The site on this target, a hydrogenase maturation protease from Bacillales incertae sedis, poses a mixed chemical problem. Greasy side chains from two helices and a neighbouring loop lie beside an acidic residue and a basic one, and part of the loop offers its backbone for hydrogen bonding. A binder must bury oil against oil without stranding charge. The complexes and the outcomes below were both computed, not measured: a model scored each predicted interface, and whether any design really binds is unknown.

Target sequence: MHITVLGLGNTLFSDEGVGMHVLPLLEEALRAAYGKRADLTVEVIEGGTDGLRLIVPVEDAENLIVVDAVEARKPPGTVLVIEGEENIPVYYGVRLSAHEIGLPEILFGAKIRGRLPKRVALVGVQPASLEVGLELTDTVRAKLPEVVEAVLGLVEKWVREELGEGTAERTEEDVRPPPEGWARGQR

Starting binder, a 65-residue minibinder: PVFPGALKDDPRFIALMEYLRFIVRETPDLTDEQYNALLDFIISRHPQYEDFLRKNGAALKKFFQ

The two are predicted to dock like this:
């Protein structure tokens, strides 16, 4: 099973860079949680502001999680988890800059081309500021652990759906402990 | 190609035309139905270009091929 985590955003505009700034934390957390599994590969990709070039990592992905700033009309720092490519375009509407093609166009193009990933989700963060600036606001920075947890939760959910509990070694966990005293009573 | 008027200087329009060109050129089995769905999607997202895209959609497909 292969999962791609794609970070988007422009680090020159404060919280618009959240999907990029979180990637080192995501790489560390994903490696710690899943780095030893032979049946799962999780890849982190810096997508930045690549525009049309994003079609390559999107179409190459088996299962795709995108992390980005979104306009959801929520309090700044709110973290949202949106599953399904059809549910994503509303978070990229008129409230975000439209000088370039964005994720909605890329996903639709992949769909038309028969190359949409099996699973698509967006972990979005409502920005506090989109002013020129190289750093996240304190508000959004404080929410990075929640972003990491949201991505890990999606990975866990999708692993369970794809690999199921039946593929785990559950019989070892189901082994009944010996009754108290019988092993020792022989005394 | 050169687009007339304000559209040739509109970075958003130019980016959308590059996207449309890419899909048409890199999807050799693109049907007319799929192409029209793509135009409808672009129009739904960027309604300011509806008149241009509805008038010129078929010509654009041929031009980008």

In the starting model, helices 2 and 3 of the binder faced the target. On helix 2, Leu16, Tyr19, Phe22 and Ile23 covered target residues Leu52, Ile55, Ile101 and Gly109 and the flank of Arg113. On helix 3, Leu38 and Phe41 met target Phe108, while Arg45 formed a salt bridge with target Glu105. This design was the first template.

## Leu16→Ala/Phe41→Leu

This mutant trimmed two greasy contacts. In the template, Leu16 on helix 2 packed against target Ile101, and Phe41 on helix 3 packed against target Pro104, Glu105 and Phe108. Predicted binding was greatly reduced, and the template stayed. The model did not settle on a trustworthy placement for the mutant, so its new contacts cannot be read. Both mutations removed nonpolar bulk, which probably weakened the hydrophobic contact, but their shares cannot be separated.

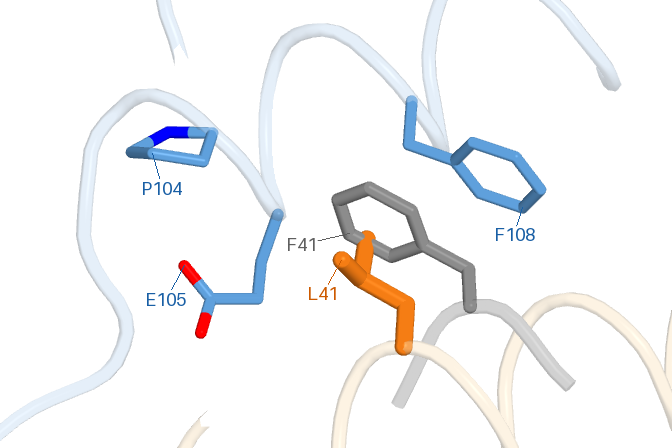
Close-up of binder mutation Phe41→Leu, old side chain gray and new one orange, with target Pro104, Glu105 and Phe108 in blue. In every panel, a dashed line is a polar contact in that particular model; the discussion ignores those that don't recur across predictions.

## Pro1→Phe/Gln34→Lys/His46→Tyr

Pro1, in the binder's leading loop, had no lasting contact with the target. Gln34 on helix 3 packed against target Ile112, and His46, in the loop after that helix, hydrogen-bonded to target Glu105. The mutant came out plainly ahead in the prediction and became the template. Phe1 still made no lasting contact, and Lys34 kept the packing on Ile112. Tyr46 kept the hydrogen bond to Glu105 and also packed against it, while Arg12 lost its packing on target Ala98. The larger aromatic ring at position 46 may have helped, though the three mutations were not tested apart.

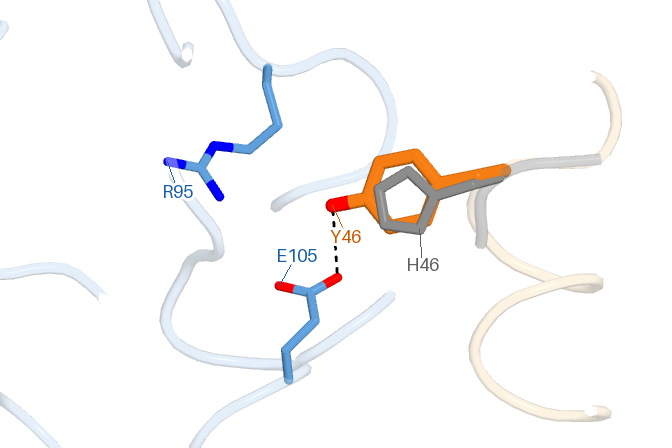
Close-up of binder mutation His46→Tyr, with target Arg95 and Glu105 drawn.

## Ile23→Val/Lys34→Pro/Arg45→Val

Ile23 on helix 2 packed against target Gly109 and Arg113, and Lys34 lay on target Ile112. Arg45, near the end of helix 3, did more: its side chain hydrogen-bonded to the backbone of target Pro89 and Tyr92, packed on Tyr92 and Pro104, and paired its charge with Glu105. The modelled interface deteriorated badly, so the template was kept. Val23 held only Arg113, Pro34 still touched Ile112, and Val45 merely grazed Glu105. New contacts from Tyr19 and Ala37 did not make up the difference. A likely contributor was the loss of positive charge opposite Glu105.

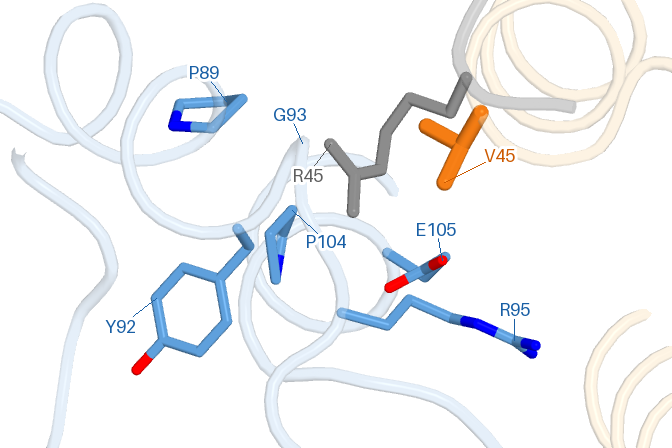
Close-up of binder mutation Arg45→Val, with target Pro89, Tyr92, Gly93, Arg95, Pro104 and Glu105 drawn.

## Lys34→Tyr/Arg45→His

The same two helix 3 positions changed again, starting from the same contacts: Lys34 on target Ile112, and Arg45 across Pro89, Tyr92, Pro104 and Glu105. The predicted effect was strongly negative, and the template did not change. Tyr34 only brushed Ile112, and His45 packed on Pro89 alone, without the hydrogen bonds or the salt bridge. Histidine is shorter than arginine and less reliably charged, which may be why it could not replace that network.

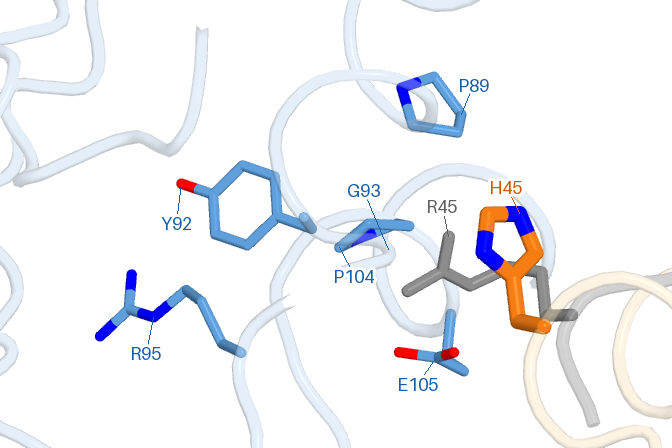
Close-up of binder mutation Arg45→His, with target Pro89, Tyr92, Gly93, Arg95, Pro104 and Glu105 drawn.

## Thr27→Asp/Phe41→His

Thr27, in the loop between helices 2 and 3, hydrogen-bonded to target Arg113 and packed against it. Phe41 covered target Pro104, Glu105 and Phe108. This mutant fell far behind in the prediction, leaving the template in place. His41 kept all three packing partners and gained a hydrogen bond to Glu105, yet Asp27 hardly met Arg113, and nearby Phe22 and Glu26 lost their contacts with that arginine. The damage in the model was therefore clearest around Arg113, although a more polar ring at position 41 may also have cost something.

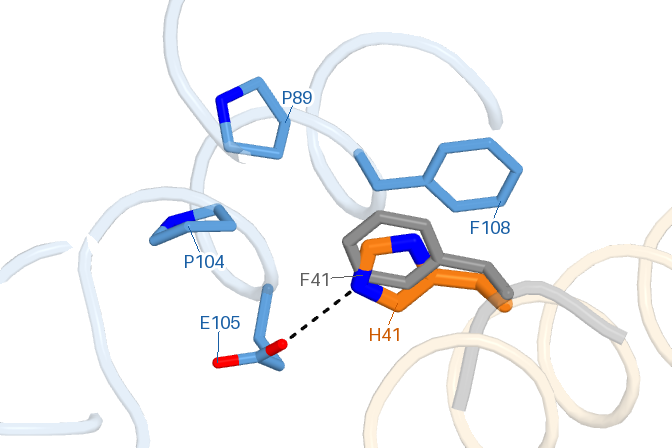
Close-up of binder mutation Phe41→His, with target Pro89, Pro104, Glu105 and Phe108 drawn.

## Phe22→Ile/Arg45→Lys

Phe22, on helix 2, packed against target Leu52, Ile55 and Arg113; Arg45 held its usual hydrogen bonds, packing and salt bridge. Predicted binding was much reduced, and the template stood. Ile22 scarcely reached Leu52 and Ile55. Lys45 kept a hydrogen bond to the backbone of Tyr92 and packed on Pro104 and Glu105, but lost the bond to Pro89. The smaller, non-aromatic side chain at position 22 probably covered less of the greasy patch; the loss cannot be divided between the two positions.

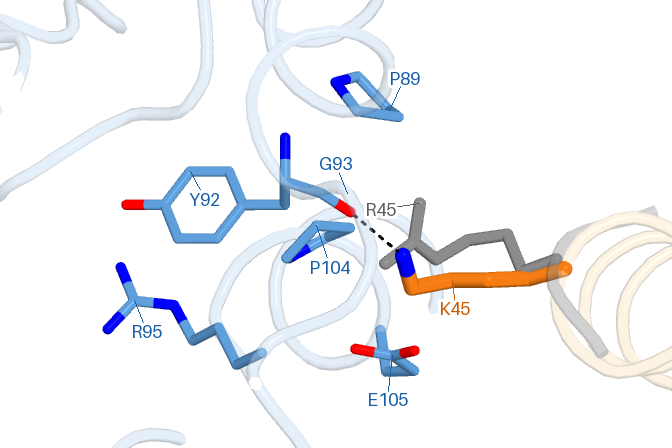
Close-up of binder mutation Arg45→Lys, with target Pro89, Tyr92, Gly93, Arg95, Pro104 and Glu105 drawn.

## Pro11→Gln/Ala37→Ile/Tyr46→Met

Pro11, at the start of helix 2, packed on target His99. Ala37 on helix 3 just reached target Phe108, and Tyr46 hydrogen-bonded to and packed on Glu105. The modelled interface deteriorated sharply, so the mutant was set aside. Gln11 moved to Ala98 and Ile37 packed properly on Phe108, but Met46 had no lasting contact, and Phe22 lost both Leu52 and Ile55. The bulkier side chain at position 37 may have shifted the helices, trading one greasy contact for others.

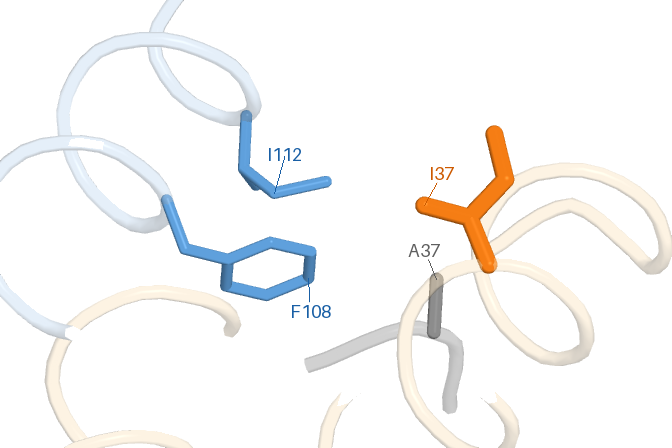
Close-up of binder mutation Ala37→Ile, with target Phe108 and Ile112 drawn.

## Tyr19→Met/Lys34→Arg/Arg45→Gln

Tyr19, in the middle of helix 2, packed on target Ile101, Glu105 and Gly109, and its side chain hydrogen-bonded to the backbone of the last two. Lys34 sat on Ile112, and Arg45 kept its network. The mutant came out plainly behind, and the template remained. Met19 packed on Leu52, Ile101 and Glu105 but made no hydrogen bond. Arg34 gained one to the backbone of Ile112, whereas Gln45 only skimmed its neighbours. Both methionine and glutamine lacked something the old residues supplied, a hydroxyl in one case and a charge in the other.

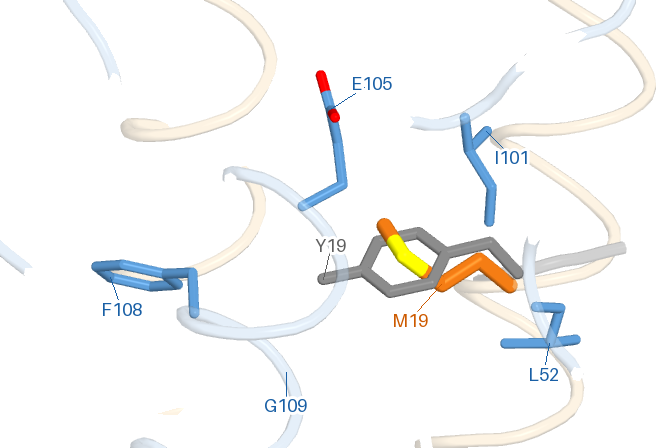
Close-up of binder mutation Tyr19→Met, with target Leu52, Ile101, Glu105, Phe108 and Gly109 drawn.

## Ala15→Leu/Leu30→Trp

Ala15, on helix 2, packed against target Glu100, and Leu30, in the loop before helix 3, barely met target Ile112. Predicted binding was reduced, and the template carried on. Yet both new side chains made more contact: Leu15 reached His99, Glu100 and Ile101, and Trp30 packed on Ile112. Elsewhere, Thr27 lost its hydrogen bond to Arg113 and Ile23 its packing there. Perhaps the added bulk disturbed that neighbouring region; the contacts alone do not settle it.

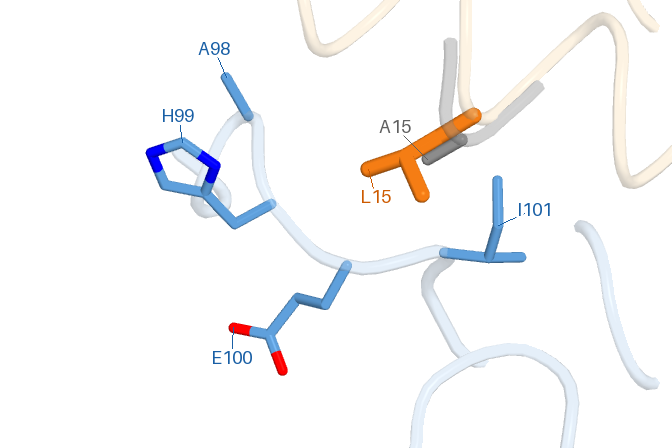
Close-up of binder mutation Ala15→Leu, with target Ala98, His99, Glu100 and Ile101 drawn.

## Pro11→Asp/Phe22→Met

Here Pro11 began on target His99, and Phe22 on Leu52, Ile55 and Arg113. The predicted effect was negative, plainly though not drastically, and the template was retained. Asp11 had no lasting contact. Met22 stayed on Leu52 and Ile55 but let go of Arg113. Methionine is greasy enough for the first two, but it lacks the aromatic face that phenylalanine could lay against the arginine, a possible part of the loss.

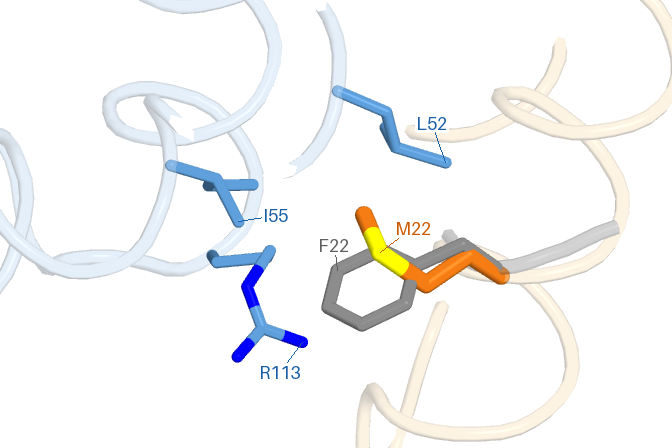
Close-up of binder mutation Phe22→Met, with target Leu52, Ile55 and Arg113 drawn.

## Ala15→Arg/Tyr19→Phe/Thr27→Asp

Ala15 touched target Glu100, Tyr19 combined packing with hydrogen bonds to the backbone of Glu105 and Gly109, and Thr27 hydrogen-bonded to Arg113. The mutant ranked far behind in the prediction, and the template was unchanged. Arg15 did form a salt bridge with Glu100. Phe19 packed on Leu52, Ile101 and Glu105 without hydrogen bonds, and Asp27 again hardly met Arg113. One new charge pair apparently did not offset the polar contacts lost elsewhere.

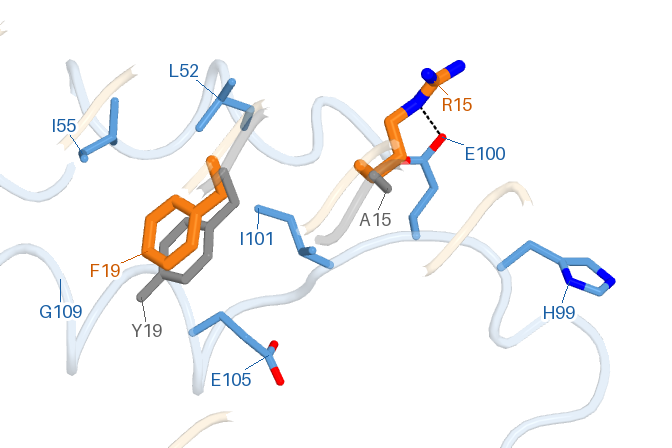
Close-up of binder mutations Tyr19→Phe and Ala15→Arg, with target Leu52, Ile55, His99, Glu100, Ile101, Glu105 and Gly109 drawn.

## Leu16→Ile/Tyr19→Pro/Ala37→Asp

Leu16 packed on target Ile101, Tyr19 on Ile101, Glu105 and Gly109 with its two hydrogen bonds, and Ala37 lightly met Phe108. The modelled interface deteriorated by a wide margin, and the mutant was not carried forward. Ile16 had no lasting contact, Pro19 only grazed Ile101, and Asp37 stayed at the edge of Phe108. Proline fits poorly within a helix, so a disturbed helix 2 is a reasonable suspicion.

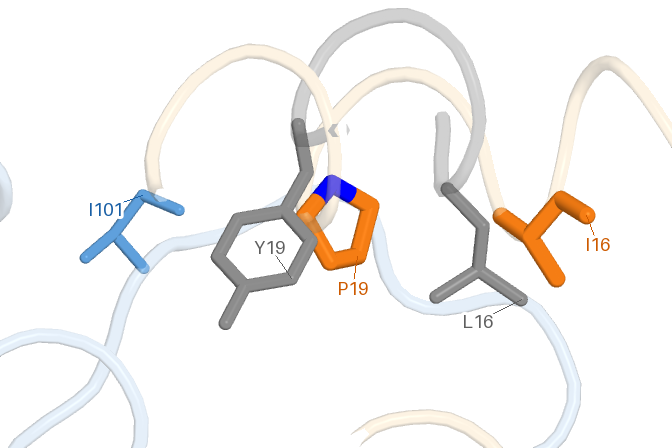
Close-up of binder mutations Tyr19→Pro and Leu16→Ile, with the old binder laid onto the new pose and target Ile101 drawn.

## Phe22→Gln/Thr27→Glu

Phe22 covered target Leu52, Ile55 and Arg113, and Thr27 hydrogen-bonded to Arg113. Predicted binding fell steeply, so the template held. Glu27 formed salt bridges with target Arg113 and Arg115, and the binder's Glu26 gained one with Arg113. Gln22, however, only skimmed Ile55 and Arg113, and Tyr19 lost its hydrogen bonds to the target backbone. A polar side chain suits a greasy patch poorly, and the extra charge pairing seemingly did not compensate.

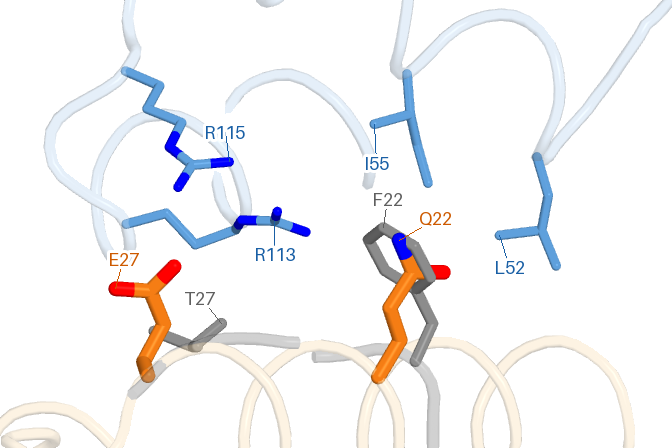
Close-up of binder mutations Phe22→Gln and Thr27→Glu, with target Leu52, Ile55, Arg113 and Arg115 drawn.

## Arg12→Gln/Ile14→Met

Arg12, near the start of helix 2, used its side chain to hydrogen-bond to the backbone of target Ala98. Ile14, on the same helix, had no lasting contact. Predicted binding was plainly improved, and this mutant became the template. Gln12 made only slight contact with Arg95 and Glu100, and Met14 still touched nothing lastingly. The contacts do not explain the gain. Taking a positive charge away from the neighbourhood of target Arg95 may have eased repulsion, but the two mutations were never separated.

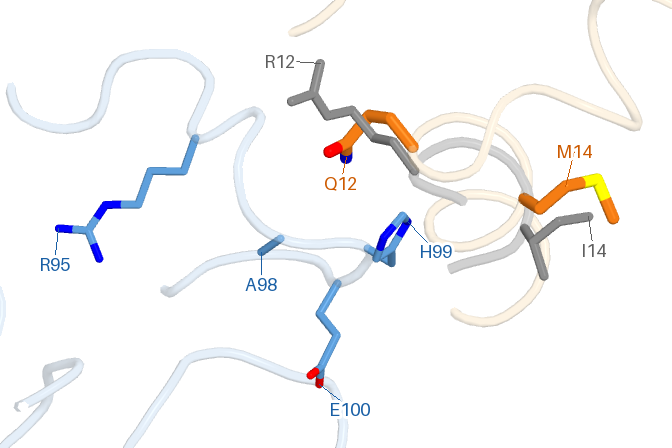
Close-up of binder mutations Arg12→Gln and Ile14→Met, with target Arg95, Ala98, His99 and Glu100 drawn.

## Leu38→Val/Tyr46→Arg

Leu38, on helix 3, packed on target Phe108, and Tyr46 hydrogen-bonded to and packed on Glu105. Predicted binding was essentially unchanged, and the template was kept. Val38 packed on Phe108 and Ile112, while Arg46 only brushed Glu100 and Glu105. Phe41 gained Pro89, but Pro11 lost His99 and Ile23 lost Arg113. These small gains and losses may simply have balanced.

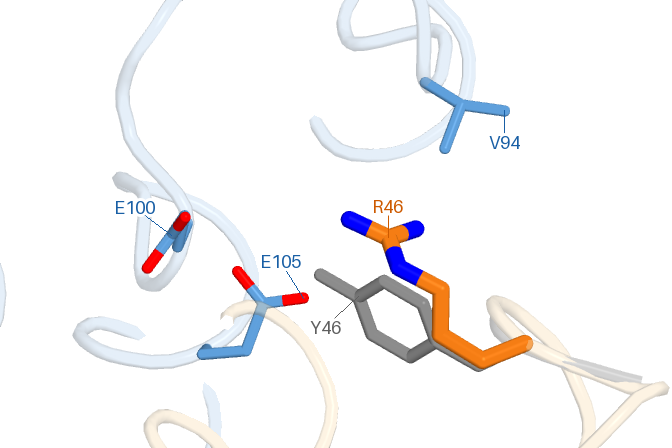
Close-up of binder mutation Tyr46→Arg, with target Val94, Glu100 and Glu105 drawn.

## Thr27→Ile/Phe41→Asp

Thr27 started with its hydrogen bond to target Arg113, and Phe41 with its packing on Pro104, Glu105 and Phe108. The mutant came out far behind in the prediction, and the template survived. Ile27 packed on Ile112 and Arg113, but Asp41 kept only Phe108, and Arg45 lost its hydrogen bonds to the backbone of Pro89 and Tyr92. Asp41 put a negative charge near Glu105 where a greasy ring had been, a likely source of trouble.

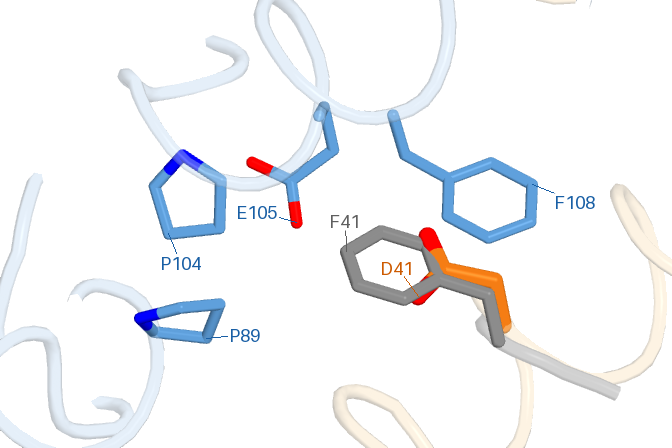
Close-up of binder mutation Phe41→Asp, with target Pro89, Pro104, Glu105 and Phe108 drawn.

## What this target wants from a binder

The overall best was the Arg12→Gln/Ile14→Met mutant, which also carried Pro1→Phe, Gln34→Lys and His46→Tyr. Its predicted binding was far better than that of the starting design, and its modelled interface was confident.

Best binder: FVFPGALKDDPQFMALMEYLRFIVRETPDLTDEKYNALLDFIISRYPQYEDFLRKNGAALKKFFQ

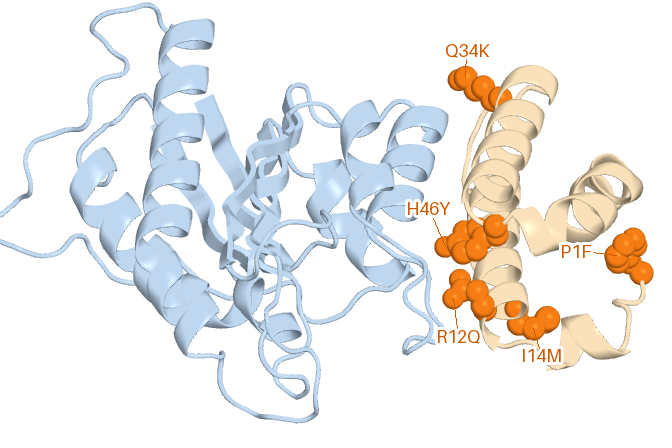
The whole final complex, target pale blue and binder pale orange, with the side chains that differ from the start shown as orange spheres.

Every mutant changed at least two positions, so these lessons describe what the predictions favored, not proven single effects. On helix 2, they favored a greasy Leu16 against target Ile101, Tyr19 for packing plus hydrogen bonds to the backbone of Glu105 and Gly109, and an aromatic Phe22 over Leu52, Ile55 and Arg113. Every replacement tried at these positions came in a mutant that lost ground.

On helix 3, Phe41 suited the surface formed by Pro104, Glu105 and Phe108; leucine, histidine and aspartate all appeared in much weaker mutants. Arg45 was best left alone: it joined a charge facing Glu105 to hydrogen bonds with the loop backbone, and no substitute, lysine included, reproduced the whole set. In the connecting loop, Thr27 met Arg113 better than its replacements did overall, even when glutamate added salt bridges.

Other positions looked more forgiving. Valine in place of Leu38 and arginine in place of Tyr46 came together at no predicted cost, though methionine at position 46 appeared in a much weaker mutant. Gln12 belonged to an improved design despite making little contact. The predictions advise against polar or shortened side chains on the greasy patch, proline within the helices, and extra bulk at Ala15 or Ala37. More contact at one residue did not guarantee a better predicted interface.